User: The target is an ACB domain-containing protein from Ditrysia, possibly a single domain of it: MSDAEFQKVAEAVRNWKTRPSDNENLAMYSLYKQATIGDVNISAPGLTDVVASAKFKAWSDRKGISKDDAKKQYIDLAAQLSPKYA

The starting design is a 90-residue minibinder: SLKRLVRSIIKAFIADVPVFREMVRKSKGPPAKKADLIRKLDGALGKLQAIQRTYNANPNDQAILKRLYKQLNPVMDELKDLLVAIRKLN

A model of the two together, with the target as the first chain:
Amino acid sequence: MSDAEFQKVAEAVRNWKTRPSDNENLAMYSLYKQATIGDVNISAPGLTDVVASAKFKAWSDRKGISKDDAKKQYIDLAAQLSPKYA
Amino acid sequence: SLKRLVRSIIKAFIADVPVFREMVRKSKGPPAKKADLIRKLDGALGKLQAIQRTYNANPNDQAILKRLYKQLNPVMDELKDLLVAIRKLN
Repeated sequence: MSDAEFQKVAEAVRNWKTRPSDNENLAMYSLYKQATIGDVNISAPGLTDVVASAKFKAWSDRKGISKDDAKKQYIDLAAQLSPKYA
Repeated sequence: SLKRLVRSIIKAFIADVPVFREMVRKSKGPPAKKADLIRKLDGALGKLQAIQRTYNANPNDQAILKRLYKQLNPVMDELKDLLVAIRKLN
């Protein structure tokens, strides 16, 4: 899966007309972080910051997925969601 | 690394305990409910401290680290449930 295709899809997602659900956004976010950075590289936030905690958990659960596989999964998920939100 | 990930989660959850205790202390809720929440919070802390001791004794054992990562999930759920209950006191 080429990095150029991944970047083009990510740009399209940023321009979607309507917002996906919280769970769909966490799935997209975590795959994007895994695809661009790889394994989680930040310290765990405290649980009182609910948004940061959810983002951290979603990303940390992706640990071990290669950047290339994460790009593929991101593209596939974006294609599934595009009819609803593009 | 898995080592740093698990250490980071243990540290964060243990650090949450005094924050949650202060939230209960400041609450105007019924003393019996506040006492019950403190007891449950101390129980969760005990579980975290046991996990921390196992981590400290086995910081490079990948099988143990994977087990500890999984064991942290129910403790996270306990702490999240406590946070919800604490916030409802106000």

How does it sit on the target?

Advisor: Nothing here has been made or tested; structures and binding effects alike are predictions. On binder helix 1, Leu2, Leu5 and Ile9 cover a patch formed by target Val40, Phe56, Ser60 and Lys63. Binder Ser8, Ala12, Phe13, Asp16 and Phe20 follow the target loop from Ala44 to Thr48. From binder helix 3, Tyr69 and Met76 meet the target helix carrying Lys57, Ser60 and Asp61, while binder Leu79, Leu83 and Arg87 reach the loop.

User: Binder Tyr69 hydrogen-bonds to target Ser60 and Asp61. Is Tyr69Trp predicted to bind better, worse or the same?

Advisor: Far worse, so the starting design remains the reference. The variant finds no reliable binding position. Tryptophan is bulkier and lacks the hydroxyl, so it probably cannot reproduce those bonds.

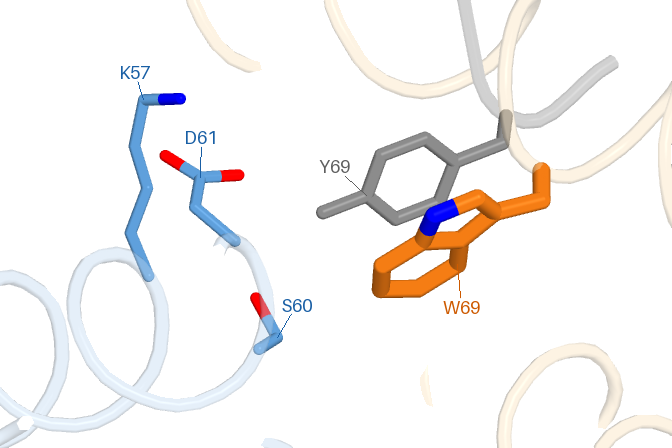
Tyr69Trp, with the old side chain gray, the new one orange, and target Lys57, Ser60 and Asp61 blue. The close-ups each come from a single predicted structure, whose polar contacts are dashed; the description keeps to bonds found in a majority of the models.

User: Val19, on binder helix 1, only grazes target Thr48. Is Val19Lys a predicted upgrade or downgrade?

Advisor: A large upgrade, and it becomes the reference. Lys19 has no lasting contact with the target, so contacts don't explain the gain. Lysine may simply suit an exposed position better.

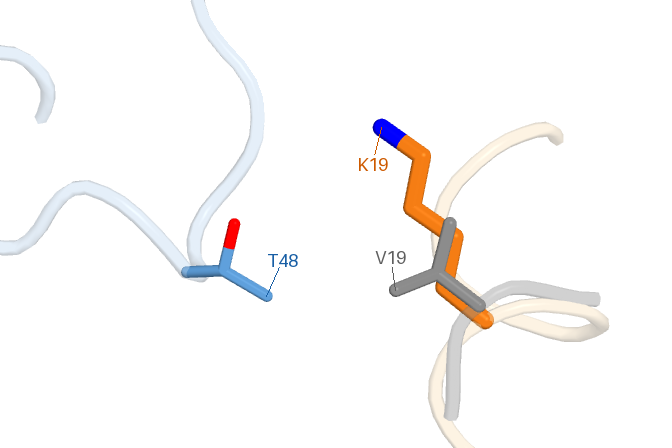
Val19Lys with target Thr48.

User: Binder Leu5 rests against target Val40, Phe56 and Ser60. Does Leu5Glu leave affinity intact?

Advisor: No, predicted affinity drops sharply. Glutamate still touches target Val40, hydrogen-bonds to Ser60 and forms a salt bridge with Lys63, but loses Phe56. The polar gains apparently cannot repay the lost hydrophobic packing.

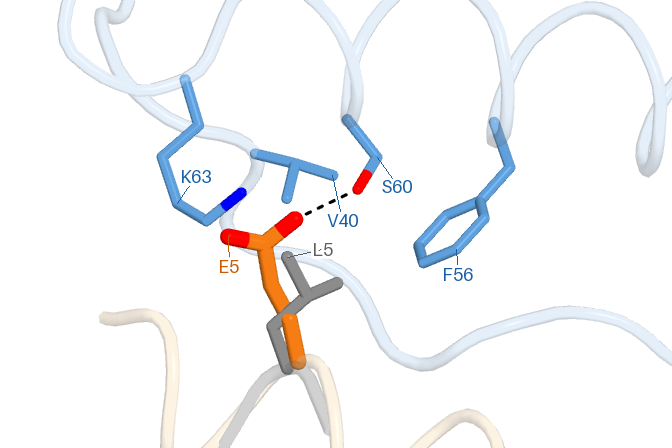
Leu5Glu with target Val40, Phe56, Ser60 and Lys63.

User: Describe how Leu5Tyr, facing that same patch, binds compared with the reference.

Advisor: It is predicted to bind much more weakly, with no dependable placement. The ring is probably too large, so this site seems to select for shape as well as hydrophobicity.

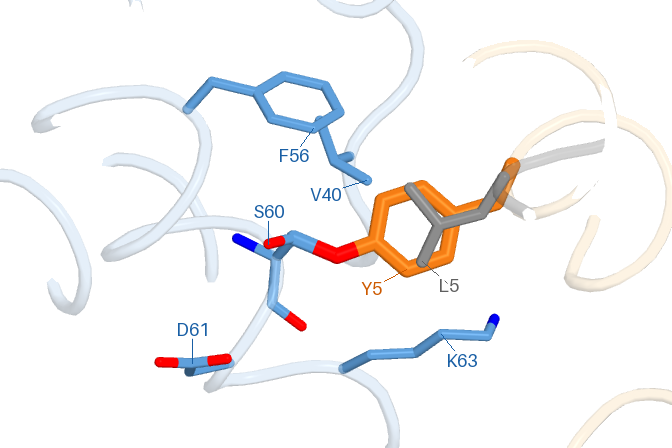
Leu5Tyr with target Val40, Phe56, Ser60, Asp61 and Lys63.

User: Binder Asp16 touches target Gly46 and hydrogen-bonds to the Leu47 backbone. Is Asp16Ile better, worse or the same?

Advisor: Far worse in the prediction, with no clear docking. Isoleucine's side chain cannot hydrogen-bond, which likely leaves the loop backbone without a partner.

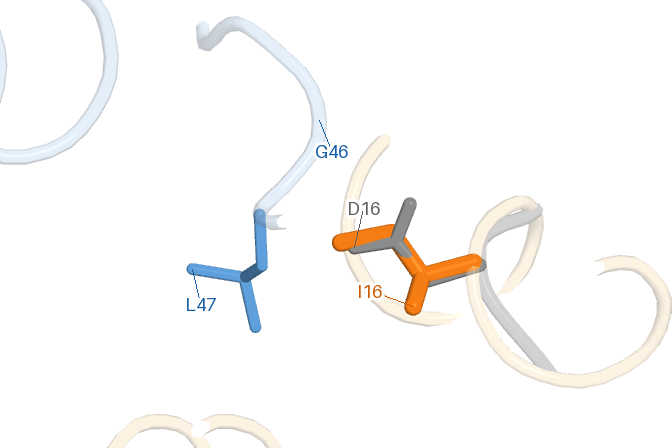
Asp16Ile laid onto the earlier design's pose, with target Gly46 and Leu47.

User: Binder Ser8 contacts target Ser43 and hydrogen-bonds to the Ala44 backbone. Is Ser8Ala an upgrade or a downgrade?

Advisor: A large predicted downgrade, and the binder's position becomes uncertain. Only a hydroxyl is removed, suggesting that its bond helps anchor helix 1.

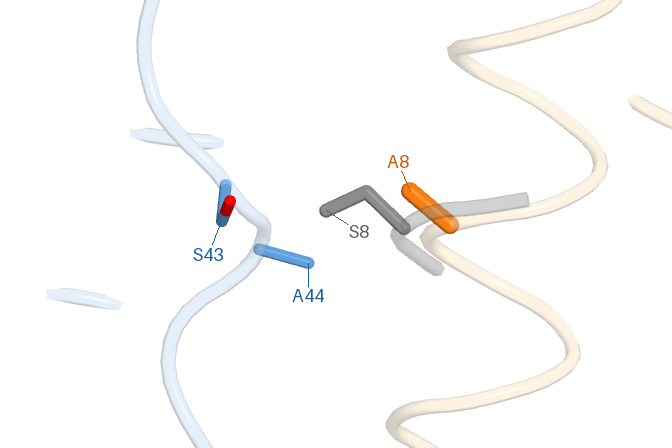
Ser8Ala with target Ser43 and Ala44.

User: Binder Met76 lies against target Lys57. Does Met76Leu preserve affinity?

Advisor: No, computed affinity falls steeply. Leucine touches target Lys57 and Leu47, and binder Asp16 also gains packing against that leucine, so the contacts don't account for the loss. Methionine's flexible, unbranched chain may fit better.

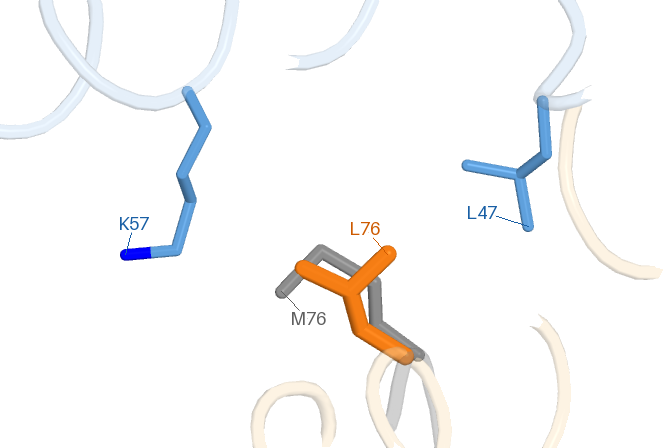
Met76Leu with target Leu47 and Lys57.

User: Binder Leu83 leans on target Thr48. How does Leu83Thr bind compared with the reference?

Advisor: Much more weakly, as modelled, and without a settled arrangement. The shorter, more polar threonine probably cannot cover that end of the loop.

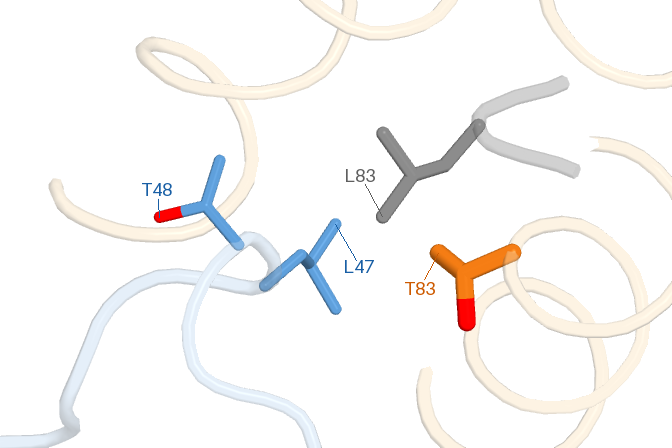
Leu83Thr with target Leu47 and Thr48.

User: Binder Phe13 sits against target Leu47. Is Phe13Arg better, worse or the same for binding?

Advisor: Better, by prediction, and it joins Val19Lys in the new reference. Arginine keeps the contact with target Leu47 and hydrogen-bonds to the Pro45 backbone, while binder Asp16 gains packing against target Leu47. Arginine's long stem likely stands in for the ring while its tip bonds to a carbonyl.

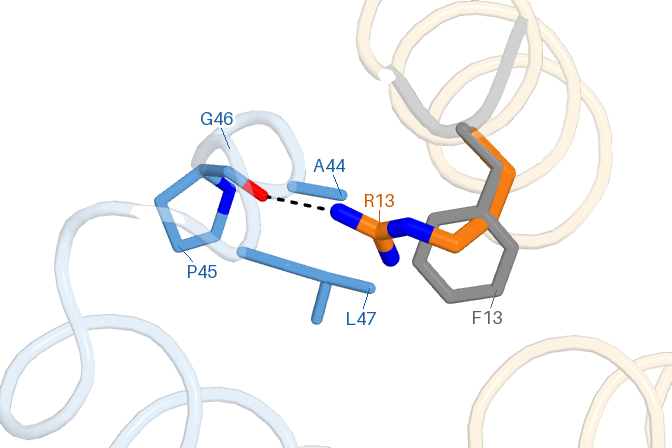
Phe13Arg with target Ala44, Pro45, Gly46 and Leu47.

User: Met23, on binder helix 1, just brushes target Thr48. Is Met23Ala an upgrade or a downgrade?

Advisor: Neither; it is a predicted sideways move and is not carried forward. Alanine makes no persistent contact, and binder Arg87 loses its bond to the target Thr48 backbone, so neither interaction appears essential.

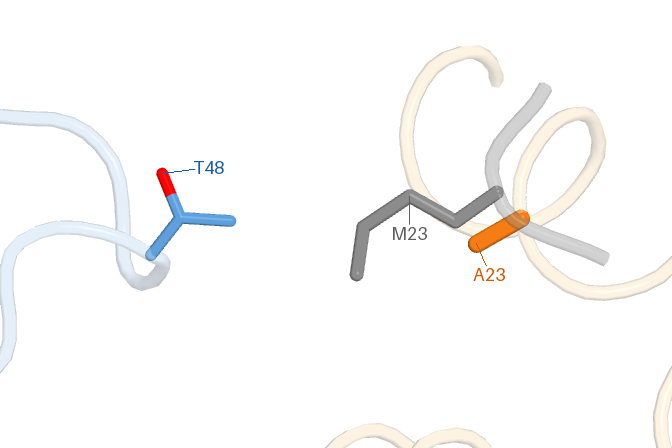
Met23Ala with target Thr48.

User: With Arg13 in the binder, Ser8 still touches target Ser43 and bonds to the Ala44 backbone. Does Ser8Ala leave affinity intact in this setting?

Advisor: No, expected affinity drops greatly. Alanine only skims target Ala44. The added bond from binder Arg13 apparently cannot substitute for serine's.

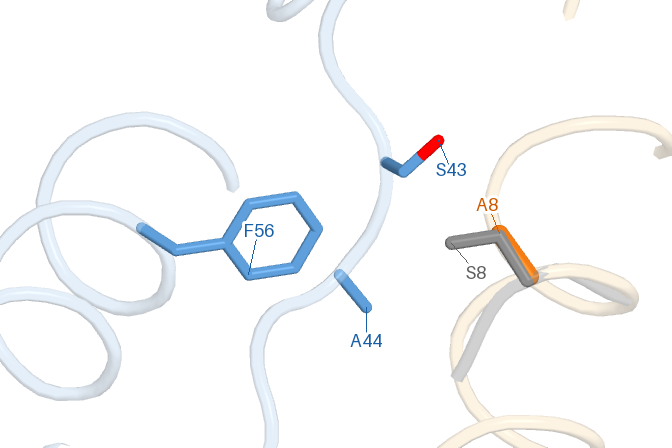
Ser8Ala with target Ser43, Ala44 and Phe56.

User: Binder Asp16 now contacts target Gly46 and Leu47, keeping its backbone bond. Describe how Asp16Phe compares.

Advisor: It is predicted to bind far more weakly than the reference, with no convincing placement. As with isoleucine, a nonpolar side chain seems unable to replace aspartate's hydrogen bond.

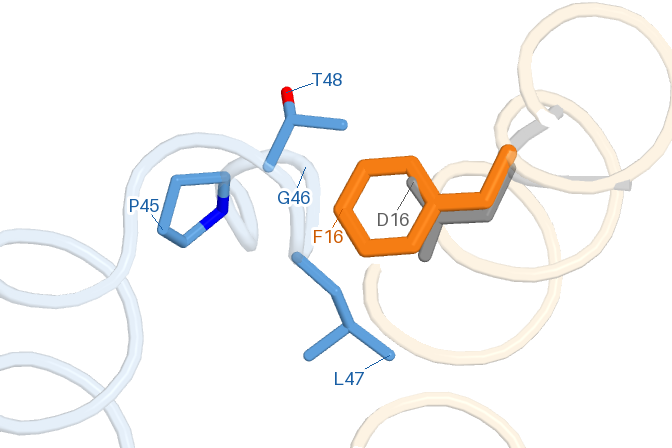
Asp16Phe laid onto the earlier design's pose, with target Pro45, Gly46, Leu47 and Thr48.

User: Binder Ala12 nestles against target Ala44. Is Ala12Ile better, worse or the same?

Advisor: Predicted binding is far worse, although isoleucine reaches target Gly46 as well as Ala44. Its branched bulk may prevent the helix from sitting close to the loop.

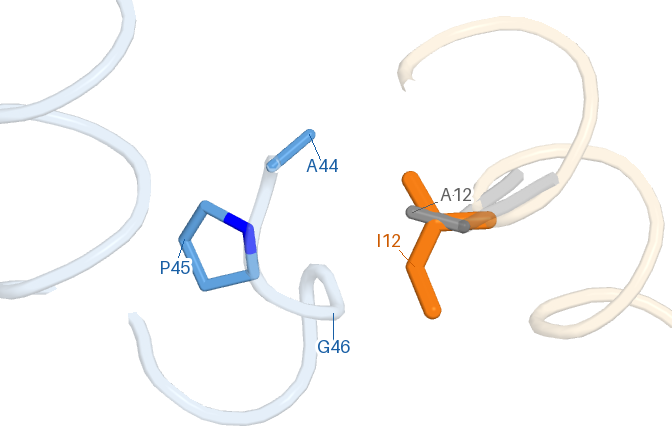
Ala12Ile with target Ala44, Pro45 and Gly46.

User: Binder Phe20 presses on target Thr48. Is Phe20Tyr an upgrade or a downgrade?

Advisor: A large computed downgrade. Tyrosine makes only glancing contact with target Leu47 and Thr48. Binder Asp16 loses its packing against target Gly46, and binder Tyr69 and Arg87 lose their bonds to the backbones of target Asp61 and Thr48. Accommodating the hydroxyl may shift the whole binder.

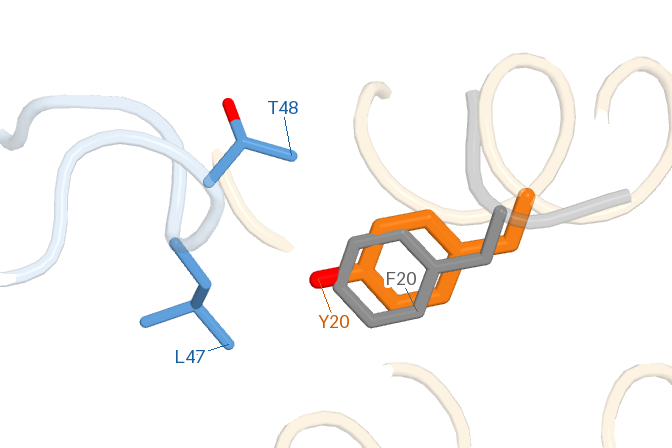
Phe20Tyr with target Leu47 and Thr48.

User: Asn73, on binder helix 3, scarcely reaches target Lys57. Does Asn73Leu leave affinity intact?

Advisor: No, predicted affinity falls a long way. Leucine's contact is just as faint, but nearby binder Tyr69 loses its hydrogen bonds to target Ser60 and the Asp61 backbone. Asparagine may help position that tyrosine.

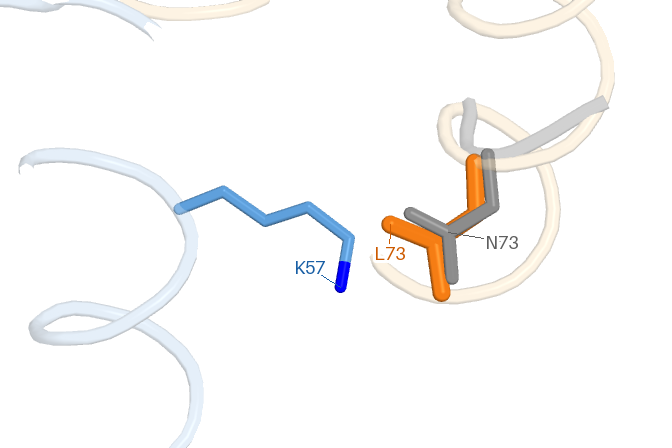
Asn73Leu with target Lys57.

User: Binder Arg13 bonds to the backbone of target Pro45 and lies against Leu47. How does Arg13Glu bind compared with the reference?

Advisor: Far more weakly, by prediction, and no trustworthy arrangement emerges. Glutamate cannot donate a hydrogen bond to a carbonyl, and probably offers target Leu47 less nonpolar surface than either arginine or phenylalanine.

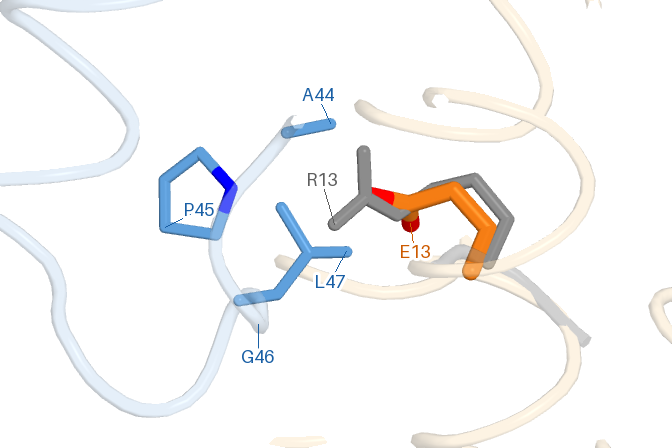
Arg13Glu laid onto the earlier design's pose, with target Ala44, Pro45, Gly46 and Leu47.

User: Which design is best overall?

Advisor: The one carrying Val19Lys and Phe13Arg, which has a confidently modelled interface and is predicted to bind far better than the start: SLKRLVRSIIKARIADVPKFREMVRKSKGPPAKKADLIRKLDGALGKLQAIQRTYNANPNDQAILKRLYKQLNPVMDELKDLLVAIRKLN

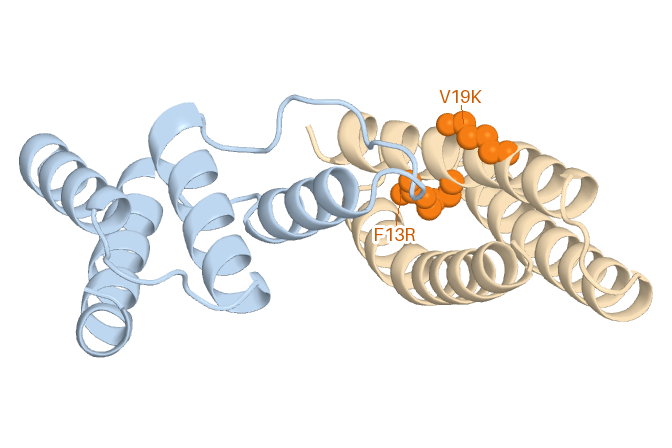
The final complex, with the target pale blue, the binder pale orange, and the Val19Lys and Phe13Arg side chains as orange spheres.

User: What does this target want from a binder?

Advisor: The predictions favor hydrogen bonds to the target loop's backbone from binder Ser8, Arg13 and Asp16, with a small alanine at position 12. Around these, they favor closely fitted nonpolar side chains: binder Leu5 against target Val40 and Phe56, binder Met76 against target Leu47 and Lys57, and binder Phe20 and Leu83 against target Thr48. Binder Tyr69 supplies a hydroxyl for target Ser60 and Asp61, perhaps supported by binder Asn73. At the binder's margin, lysine is preferred to valine at position 19, and position 23 tolerates alanine.

They disfavor removing the hydrogen-bonding groups at binder positions 8, 16, 69 and 73, placing glutamate at 5 or 13, adding bulk at 5, 12 or 20, and shortening 76 or 83. Extra contacts alone do not ensure better predicted binding.